The target is a zinc finger DksA/TraR C4-type domain-containing protein.

Target sequence: MDGTTSLNDGRLRGQDLDAPERGAHGHEASRPAAGDLTREQIEELTALLLERRRGDQAEAERLAESLGIVLSARSDATADDEHDPEGPTLSSEWSRLQALRGETSDDIRAVDAALDRIRQGTYGACARCGSPIGVDRLRARPTAELCIGCALVVDS

Starting nanobody, numbered sequentially rather than by an antibody scheme: QVQLQESGGGSVQAGGSLRLSCVASGSGFSIILIDWYRQAPGKQRELVAGILSNGNTDYGDFVKGRFTISRDNAKNTVYLQMDSLKPEDTAVYYCAAEGLPRSPPLETYWGHGTQVTVSS

Predicted complex (target, then binder):
Amino acid sequence: MDGTTSLNDGRLRGQDLDAPERGAHGHEASRPAAGDLTREQIEELTALLLERRRGDQAEAERLAESLGIVLSARSDATADDEHDPEGPTLSSEWSRLQALRGETSDDIRAVDAALDRIRQGTYGACARCGSPIGVDRLRARPTAELCIGCALVVDS
Amino acid sequence: QVQLQESGGGSVQAGGSLRLSCVASGSGFSIILIDWYRQAPGKQRELVAGILSNGNTDYGDFVKGRFTISRDNAKNTVYLQMDSLKPEDTAVYYCAAEGLPRSPPLETYWGHGTQVTVSS
């Protein structure tokens, strides 16, 4: 089970620093983070991201196991992908599992990038224009990097 | 500055129970996730259980219902109740936290670890 290895290497980010230097402003009230998010909203979205990351990690482990079983079951068969379309259950299952593995891996990468933005204090600000992404958009897509306006421009 | 202190480790016979505690102390922080990990000699560290600030929990597959994680918010303490212990549960158990000591930085904190030994 390789997923626990990543968590076992320590922190979600591999960061081992205790805390930033406490400055003269350490007792200021909670201030909005970048993107006009309150501290409570950052806490909510951080929990969503951490929960999603944990689920993605578990799914990646299950997919790796399933792929290993498929490979072992048919390693001696003539069911190579290019010459055996008549074995559609194993070939189709392989393709389906590989697609799911790719999607899960992409999601882990996006979640880790979002958590990095929280660590750096830039979460919630559009990476293109700097405007707030918006809490409702982030609740639906916690990994979003762009406000809806910039996302439409980039995707067109 | 967040500190995590584990306690409750020790030696038990197979089939026995232990309850580990992780006390978070410090000022000006919000703990979002607390995990228990374990590491046996020569093995990689692995997730045992986690509990989020919203109360949702998860467990490593090897736990199979034998352990329960819970939280006492008034005491800033997370517990790991370990029942039906087996010799393969022998390890150093660590608590780790993801927290927001200052908005916005997310930080990871680790405890010192507590030894659990299960004899056959």

All structures and binding effects described here were predicted by computation, not measured.

## Mutant 1: G50R

When it came to G50R, predicted binding to the target got far worse. The binder's Gly50, in CDR2, had only grazed target Arg54, and with arginine there the complex could not be modelled reliably. A long, positive side chain probably crowded and repelled Arg54. The starting sequence remained the working design.

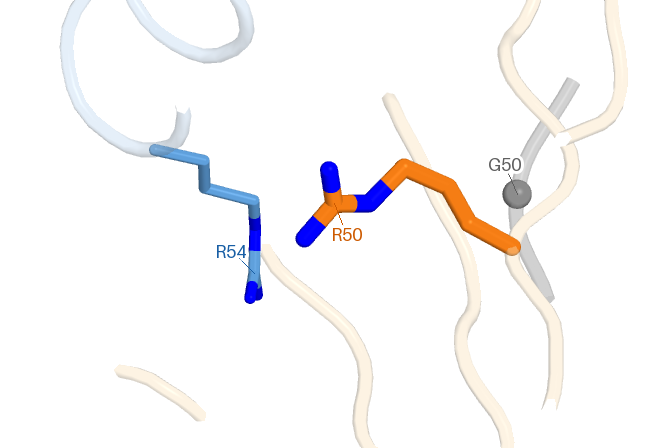
G50R beside target Arg54, with the old residue in gray, the new side chain in orange and the target in blue. Dashes in these pictures mark polar contacts in a single prediction; the text follows the consensus of the predictions, so the two can differ.

## Mutant 2: D58F

With D58F, the predicted strength of the interaction was essentially undisturbed. Asp58 in CDR2 had formed a salt bridge with target Arg54, whereas phenylalanine lay against both Arg54 and Glu51 of the target in a shifted pose. The added packing may have offset the lost charge pair. The change was not kept.

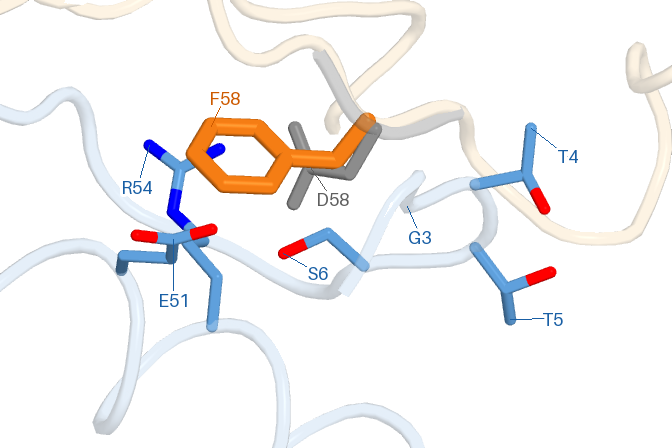
D58F near target Glu51 and Arg54, with the old binder laid onto the new pose.

## Mutant 3: D35T, L100F, R102K, T108I

The mutant combining D35T, L100F, R102K and T108I was classed by the prediction as strongly affinity-reducing, and was dropped. No dependable pose emerged. In CDR1, threonine removed the charge that had paired Asp35 with target Arg54. In CDR3, phenylalanine added bulk where Leu100 had rested on target Ile42 and Glu43. Either could have hurt, but none of the four changes was tested separately.

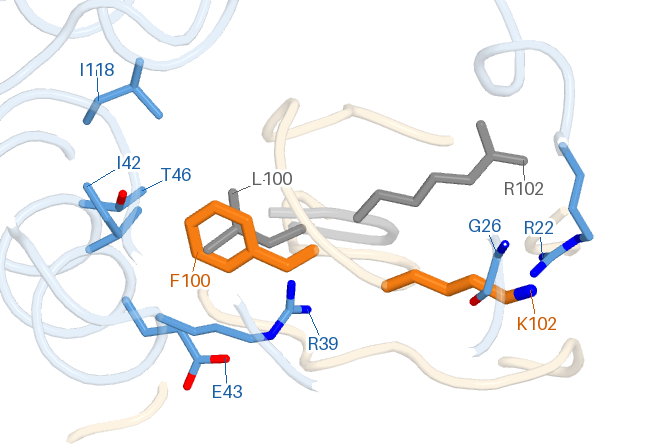
L100F and R102K laid onto the earlier pose, near target Arg22, Arg39, Ile42 and Glu43.

## Mutant 4: I34M, D58S

For I34M with D58S, the computed verdict was stabilizing for binding, and both entered the working design. The pose shifted, and the binder's Ser58 replaced the salt bridge to target Arg54 with a hydrogen bond while still packing against it. A small hydroxyl may suit an arginine that already had an acidic partner in binder Asp35. Position 34 in CDR1 made no lasting target contact before or after, but an indirect contribution from methionine could not be excluded.

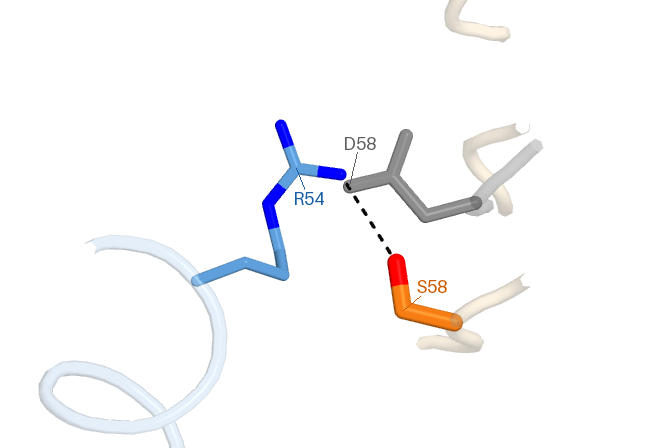
D58S beside target Arg54.

## Mutant 5: S30Y, I32L, G50W, E107L

As for S30Y, I32L, G50W and E107L together, predicted binding got much worse, with no trustworthy pose, and the set was discarded. In CDR1, Ser30 had hydrogen-bonded to target Arg39 and Glu43, while Ile32 had sat against the target helix at Glu43, Thr46, Ala47 and Leu50. Binder Glu107 had no regular partner. Tryptophan at position 50 was a plausible culprit given G50R, though the CDR1 changes could also have spoiled the fit.

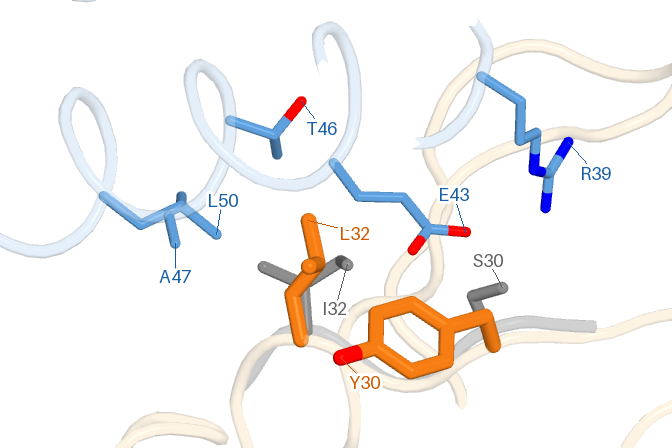
I32L and S30Y laid onto the earlier pose, with target Arg39, Glu43, Thr46, Ala47 and Leu50.

## Mutant 6: Y109T

Due to Y109T, the modelled interaction was undermined, so tyrosine stayed. Neither residue at this CDR3 position touched the target consistently, and the contacts therefore did not explain the loss. The pose moved, perhaps because the aromatic ring had helped support the loop.

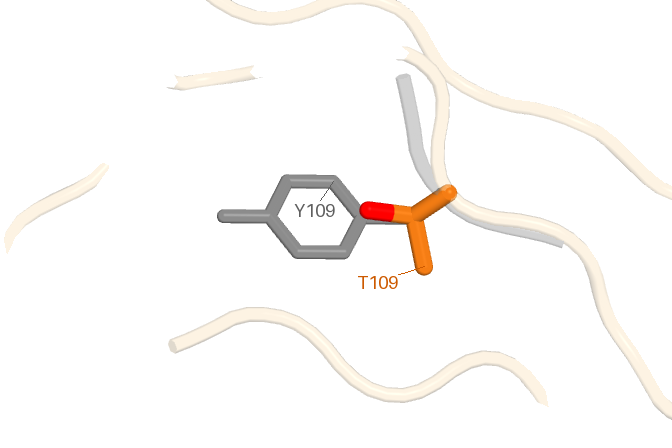
Y109T with the old binder laid onto the new pose and no target residue close enough to draw.

## Mutant 7: I32L, D35T, E98D, T108K

The combination of I32L, D35T, E98D and T108K was predicted to be severely affinity-reducing and was set aside. The binder could no longer be placed with confidence. Its Ile32 and Glu98 had both leaned on target Leu50, its Asp35 had paired with target Arg54, and its Thr108 had lacked a stable contact. I32L and D35T had each now appeared in two unfavorable sets, which cast suspicion on them without isolating either.

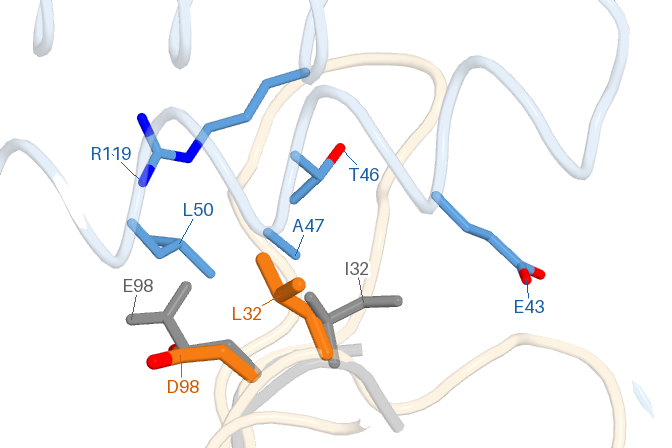
I32L and E98D laid onto the earlier pose, near target Glu43, Thr46, Ala47 and Leu50.

## Mutant 8: E98D, L100V, P101S, S103D

The CDR3 changes E98D, L100V, P101S and S103D were together judged stabilizing for binding in the prediction, and all four were carried forward. Binder Asp98 still lay against target Leu50. Val100 kept the backbone hydrogen bond to target Arg39, while its packing moved from target Ile42 and Glu43 to Glu43 and Thr46.

In the shifted pose, binder Leu106 gained a hydrophobic contact with target Ile118. Against that, binder positions 101 and 102 lost backbone hydrogen bonds to Arg39, and framework Asp61 approached the like-charged target Glu65. A better-seated loop may have outweighed these costs, but no single change could be credited.

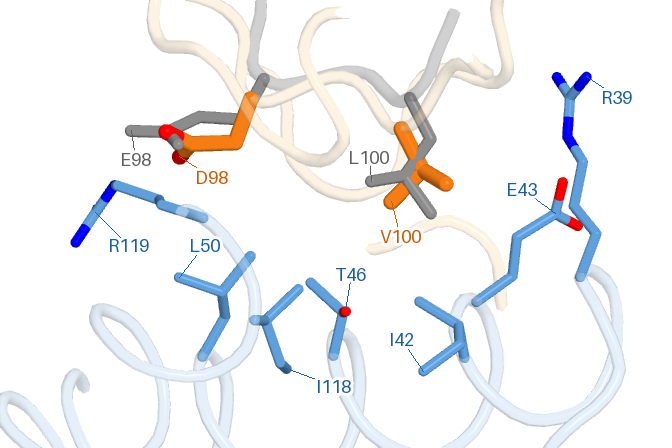
L100V and E98D with target Arg39, Ile42, Glu43, Thr46 and Leu50.

## Mutant 9: D35E

When it came to D35E, computed binding got worse, and aspartate was retained. The longer CDR1 side chain kept the salt bridge to target Arg54 and added one to target Arg11, as did binder Asp98. However, the pose shifted and binder Ser58 lost its hydrogen bond to Arg54. The geometry around Arg54 seemingly mattered more than extra charge pairs.

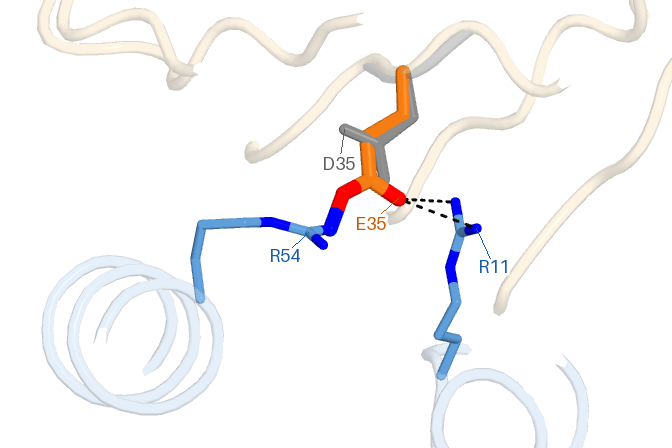
D35E with target Arg11 and Arg54, the old binder laid onto the new pose.

## Mutant 10: G50N

Owing to G50N, the predicted interaction was badly undermined, and glycine stayed. Asparagine packed against target Arg54 and hydrogen-bonded to it, and binder Leu52 also reached that arginine. Yet in the altered pose Arg54 lost its salt bridge with binder Asp35 and its packing with binder Leu47 and Ser58. Taken with G50R, this suggested that glycine left room that Arg54 needed, and that even an uncharged side chain displaced better partners.

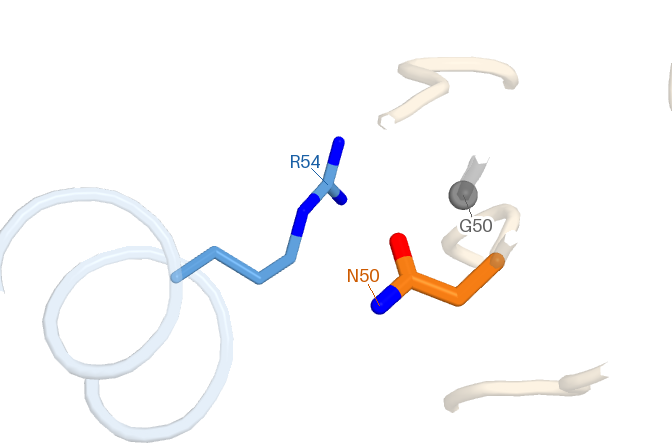
G50N beside target Arg54.

## Mutant 11: R102P

The R102P mutant was classed as affinity-neutral in the prediction and was not adopted. Arg102 in CDR3 had only brushed target Glu28, Arg31 and Arg39, and proline kept a faint contact with Arg39 as the pose moved. Neither the long side chain nor its charge appeared important here.

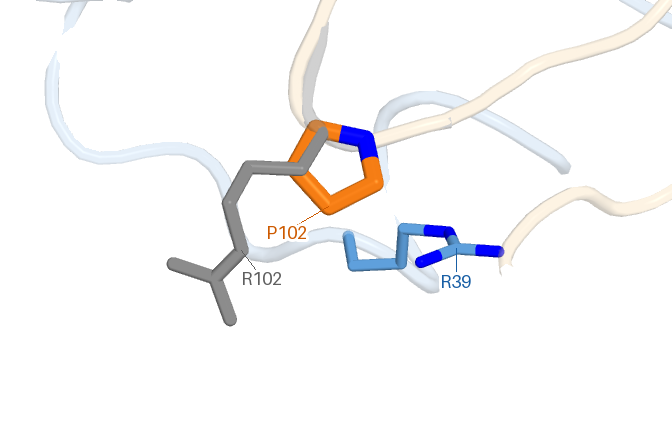
R102P near target Arg39, with the old binder laid onto the new pose.

## Mutant 12: G28R

For G28R, the computed verdict was destabilizing for binding, leaving the working design unchanged. The backbone of Gly28 in CDR1 had hydrogen-bonded to target Arg39, but arginine found no lasting partner in the new pose. Repulsion from Arg39, or the loss of a backbone shape easily adopted by glycine, could account for this.

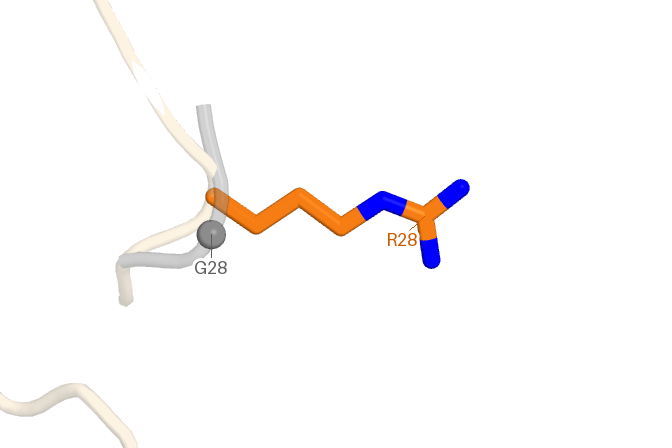
G28R with the old binder laid onto the new pose and no target residue within drawing distance.

## Mutant 13: L33R, N56P

With L33R and N56P, predicted binding got far worse, and neither was kept. No reliable complex was obtained. Leu33 in CDR1 had made hydrophobic contact with target Leu50, and Asn56 in CDR2 had hydrogen-bonded to target Glu51. Arginine would bring charge to a nonpolar patch, while proline cannot donate a hydrogen bond, so either might have been responsible.

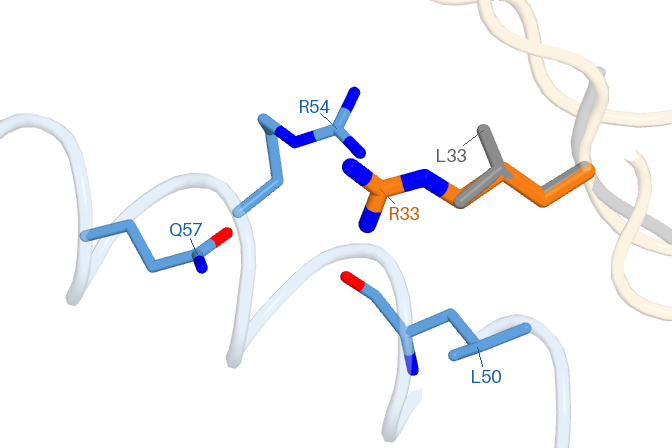
L33R laid onto the earlier pose, with target Leu50, Arg54 and Gln57.

## Mutant 14: P105L

Due to P105L, the modelled interaction was reinforced, and leucine joined the working design. Pro105 in CDR3 had rested on target Arg119, whereas leucine only skimmed target Arg31 and the stretch from Ile118 to Gly121.

The benefit probably came through its neighbors as the pose adjusted. Binder Ser101 gained a backbone hydrogen bond to target Arg39, and binder Pro104 settled against target Arg39 and Ile42. Removing a rigid proline may have allowed this, although binder Ser30 lost its bond to Arg39 and binder Leu106 left target Thr46.

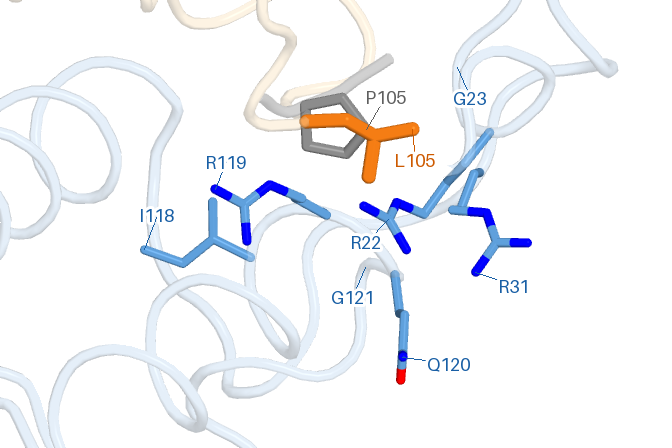
P105L near target Arg31 and Ile118 through Gly121, with the old binder laid onto the new pose.

## Mutant 15: D98P, V100L, D103G, P104L

The mutant carrying D98P, V100L, D103G and P104L was computed to be sharply affinity-reducing and was rejected. It gave no convincing pose. Binder Asp98 had by then formed a salt bridge with target Arg13, Val100 had covered target Ile42, Glu43 and Thr46, and Pro104 had fitted against target Ala33, Arg39 and Ile42. Relocating a proline and adding a glycine probably reshaped CDR3, though the individual effects were unresolved.

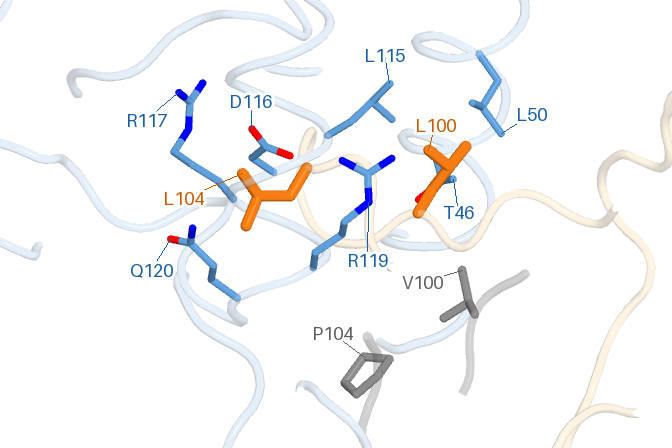
V100L and P104L laid onto the earlier pose, near target Thr46, Leu50, Leu115 and Arg119.

## Mutant 16: A96M

The predicted verdict on A96M was neutral for binding, and alanine remained. The pose shifted, but neither side chain at the base of CDR3 engaged the target steadily, consistent with a position outside the interface.

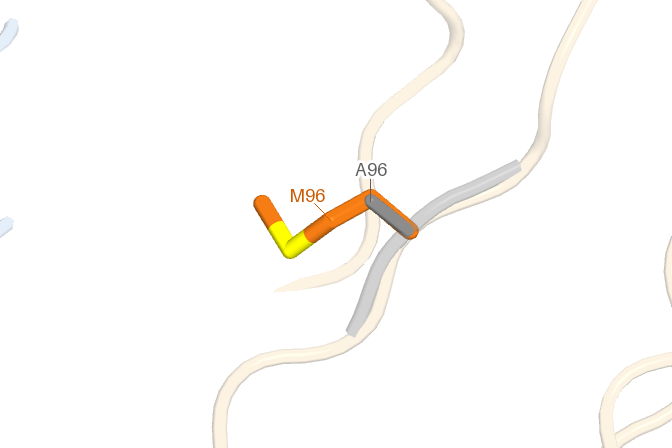
A96M with the old binder laid onto the new pose and no target residue near enough to show.

## Mutant 17: Y109L

As for Y109L, expected binding got worse, so the change was dropped. In this working design, Tyr109 lay against target His25, a contact that leucine lost as the pose moved. Since Y109T had hurt when that contact was absent, the tyrosine may also have had a role in shaping CDR3.

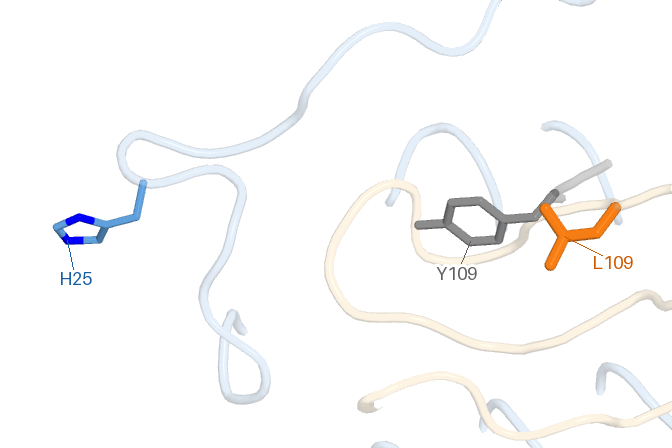
Y109L beside target His25.

## Mutant 18: G28R, S58A, D103T, Y109F

Through G28R, S58A, D103T and Y109F, the predicted interaction was greatly undermined, and the set was not kept. No well-defined pose resulted. Alanine removed the hydroxyl that binder Ser58 had offered target Arg54, and G28R had already been unfavorable alone. Binder Asp103 had only lightly touched target Glu28 and Arg31, and phenylalanine preserved the ring at 109, but neither change could be cleared.

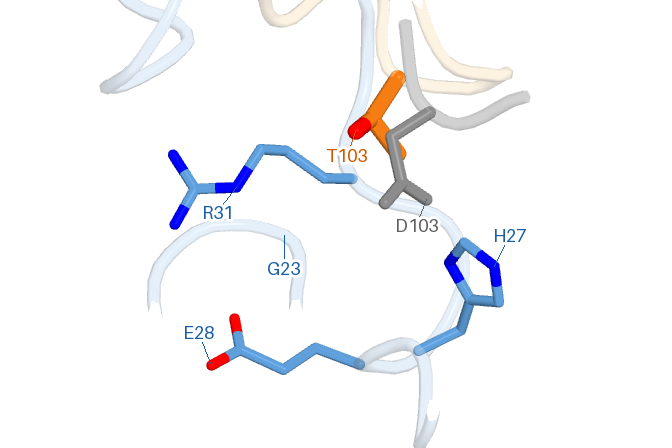
D103T laid onto the earlier pose, with target Gly23, His27, Glu28 and Arg31.

## The resulting design

The best design overall was mutant 14, which carried I34M, D58S, E98D, L100V, P101S, S103D and P105L. It was predicted to bind far better than the start, with a confidently modelled interface.

Final sequence: QVQLQESGGGSVQAGGSLRLSCVASGSGFSIILMDWYRQAPGKQRELVAGILSNGNTSYGDFVKGRFTISRDNAKNTVYLQMDSLKPEDTAVYYCAADGVSRDPLLETYWGHGTQVTVSS

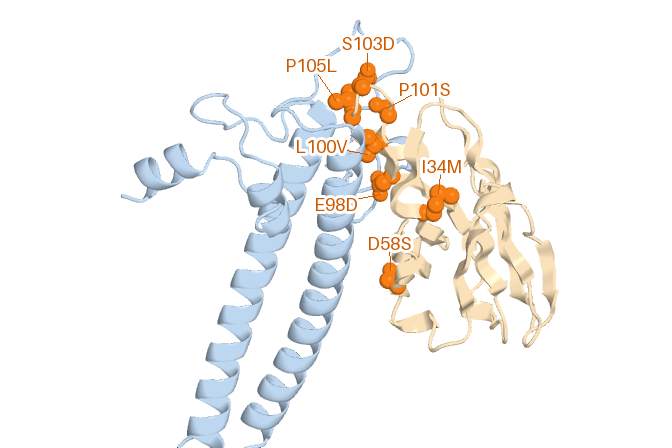
The whole final complex, with the target in pale blue, the binder in pale orange and side chains that differ from the start as orange spheres.

## What the predictions favored

Around target Arg54, the predictions favored a short acid at binder position 35, leucine at 47 and glycine at 50. Serine at 58 suited this arrangement, although its gain was never separated from I34M. Along the same target helix, hydrophobic Ile32 and Leu33 of the binder covered Leu50, while its polar Ser30 and Asn56 hydrogen-bonded to target Glu43 and Glu51, respectively.

In CDR3, the preferred design had an acid at 98 to share target Arg13 with Asp35, compact nonpolar residues at 100 and 104, and backbone hydrogen bonds from 100 and 101 to target Arg39. Leucine was preferred to proline at 105, Leu106 lay against target Leu115, Ile118 and Arg119, and tyrosine fared best at 109. Positions 96 and 102 tolerated the single changes tried.

The predictions argued against adding a side chain at 50, placing arginine at 28, lengthening the acid at 35 or removing the ring at 109. They also disfavored new polar contacts that came at the expense of those already surrounding target Arg54.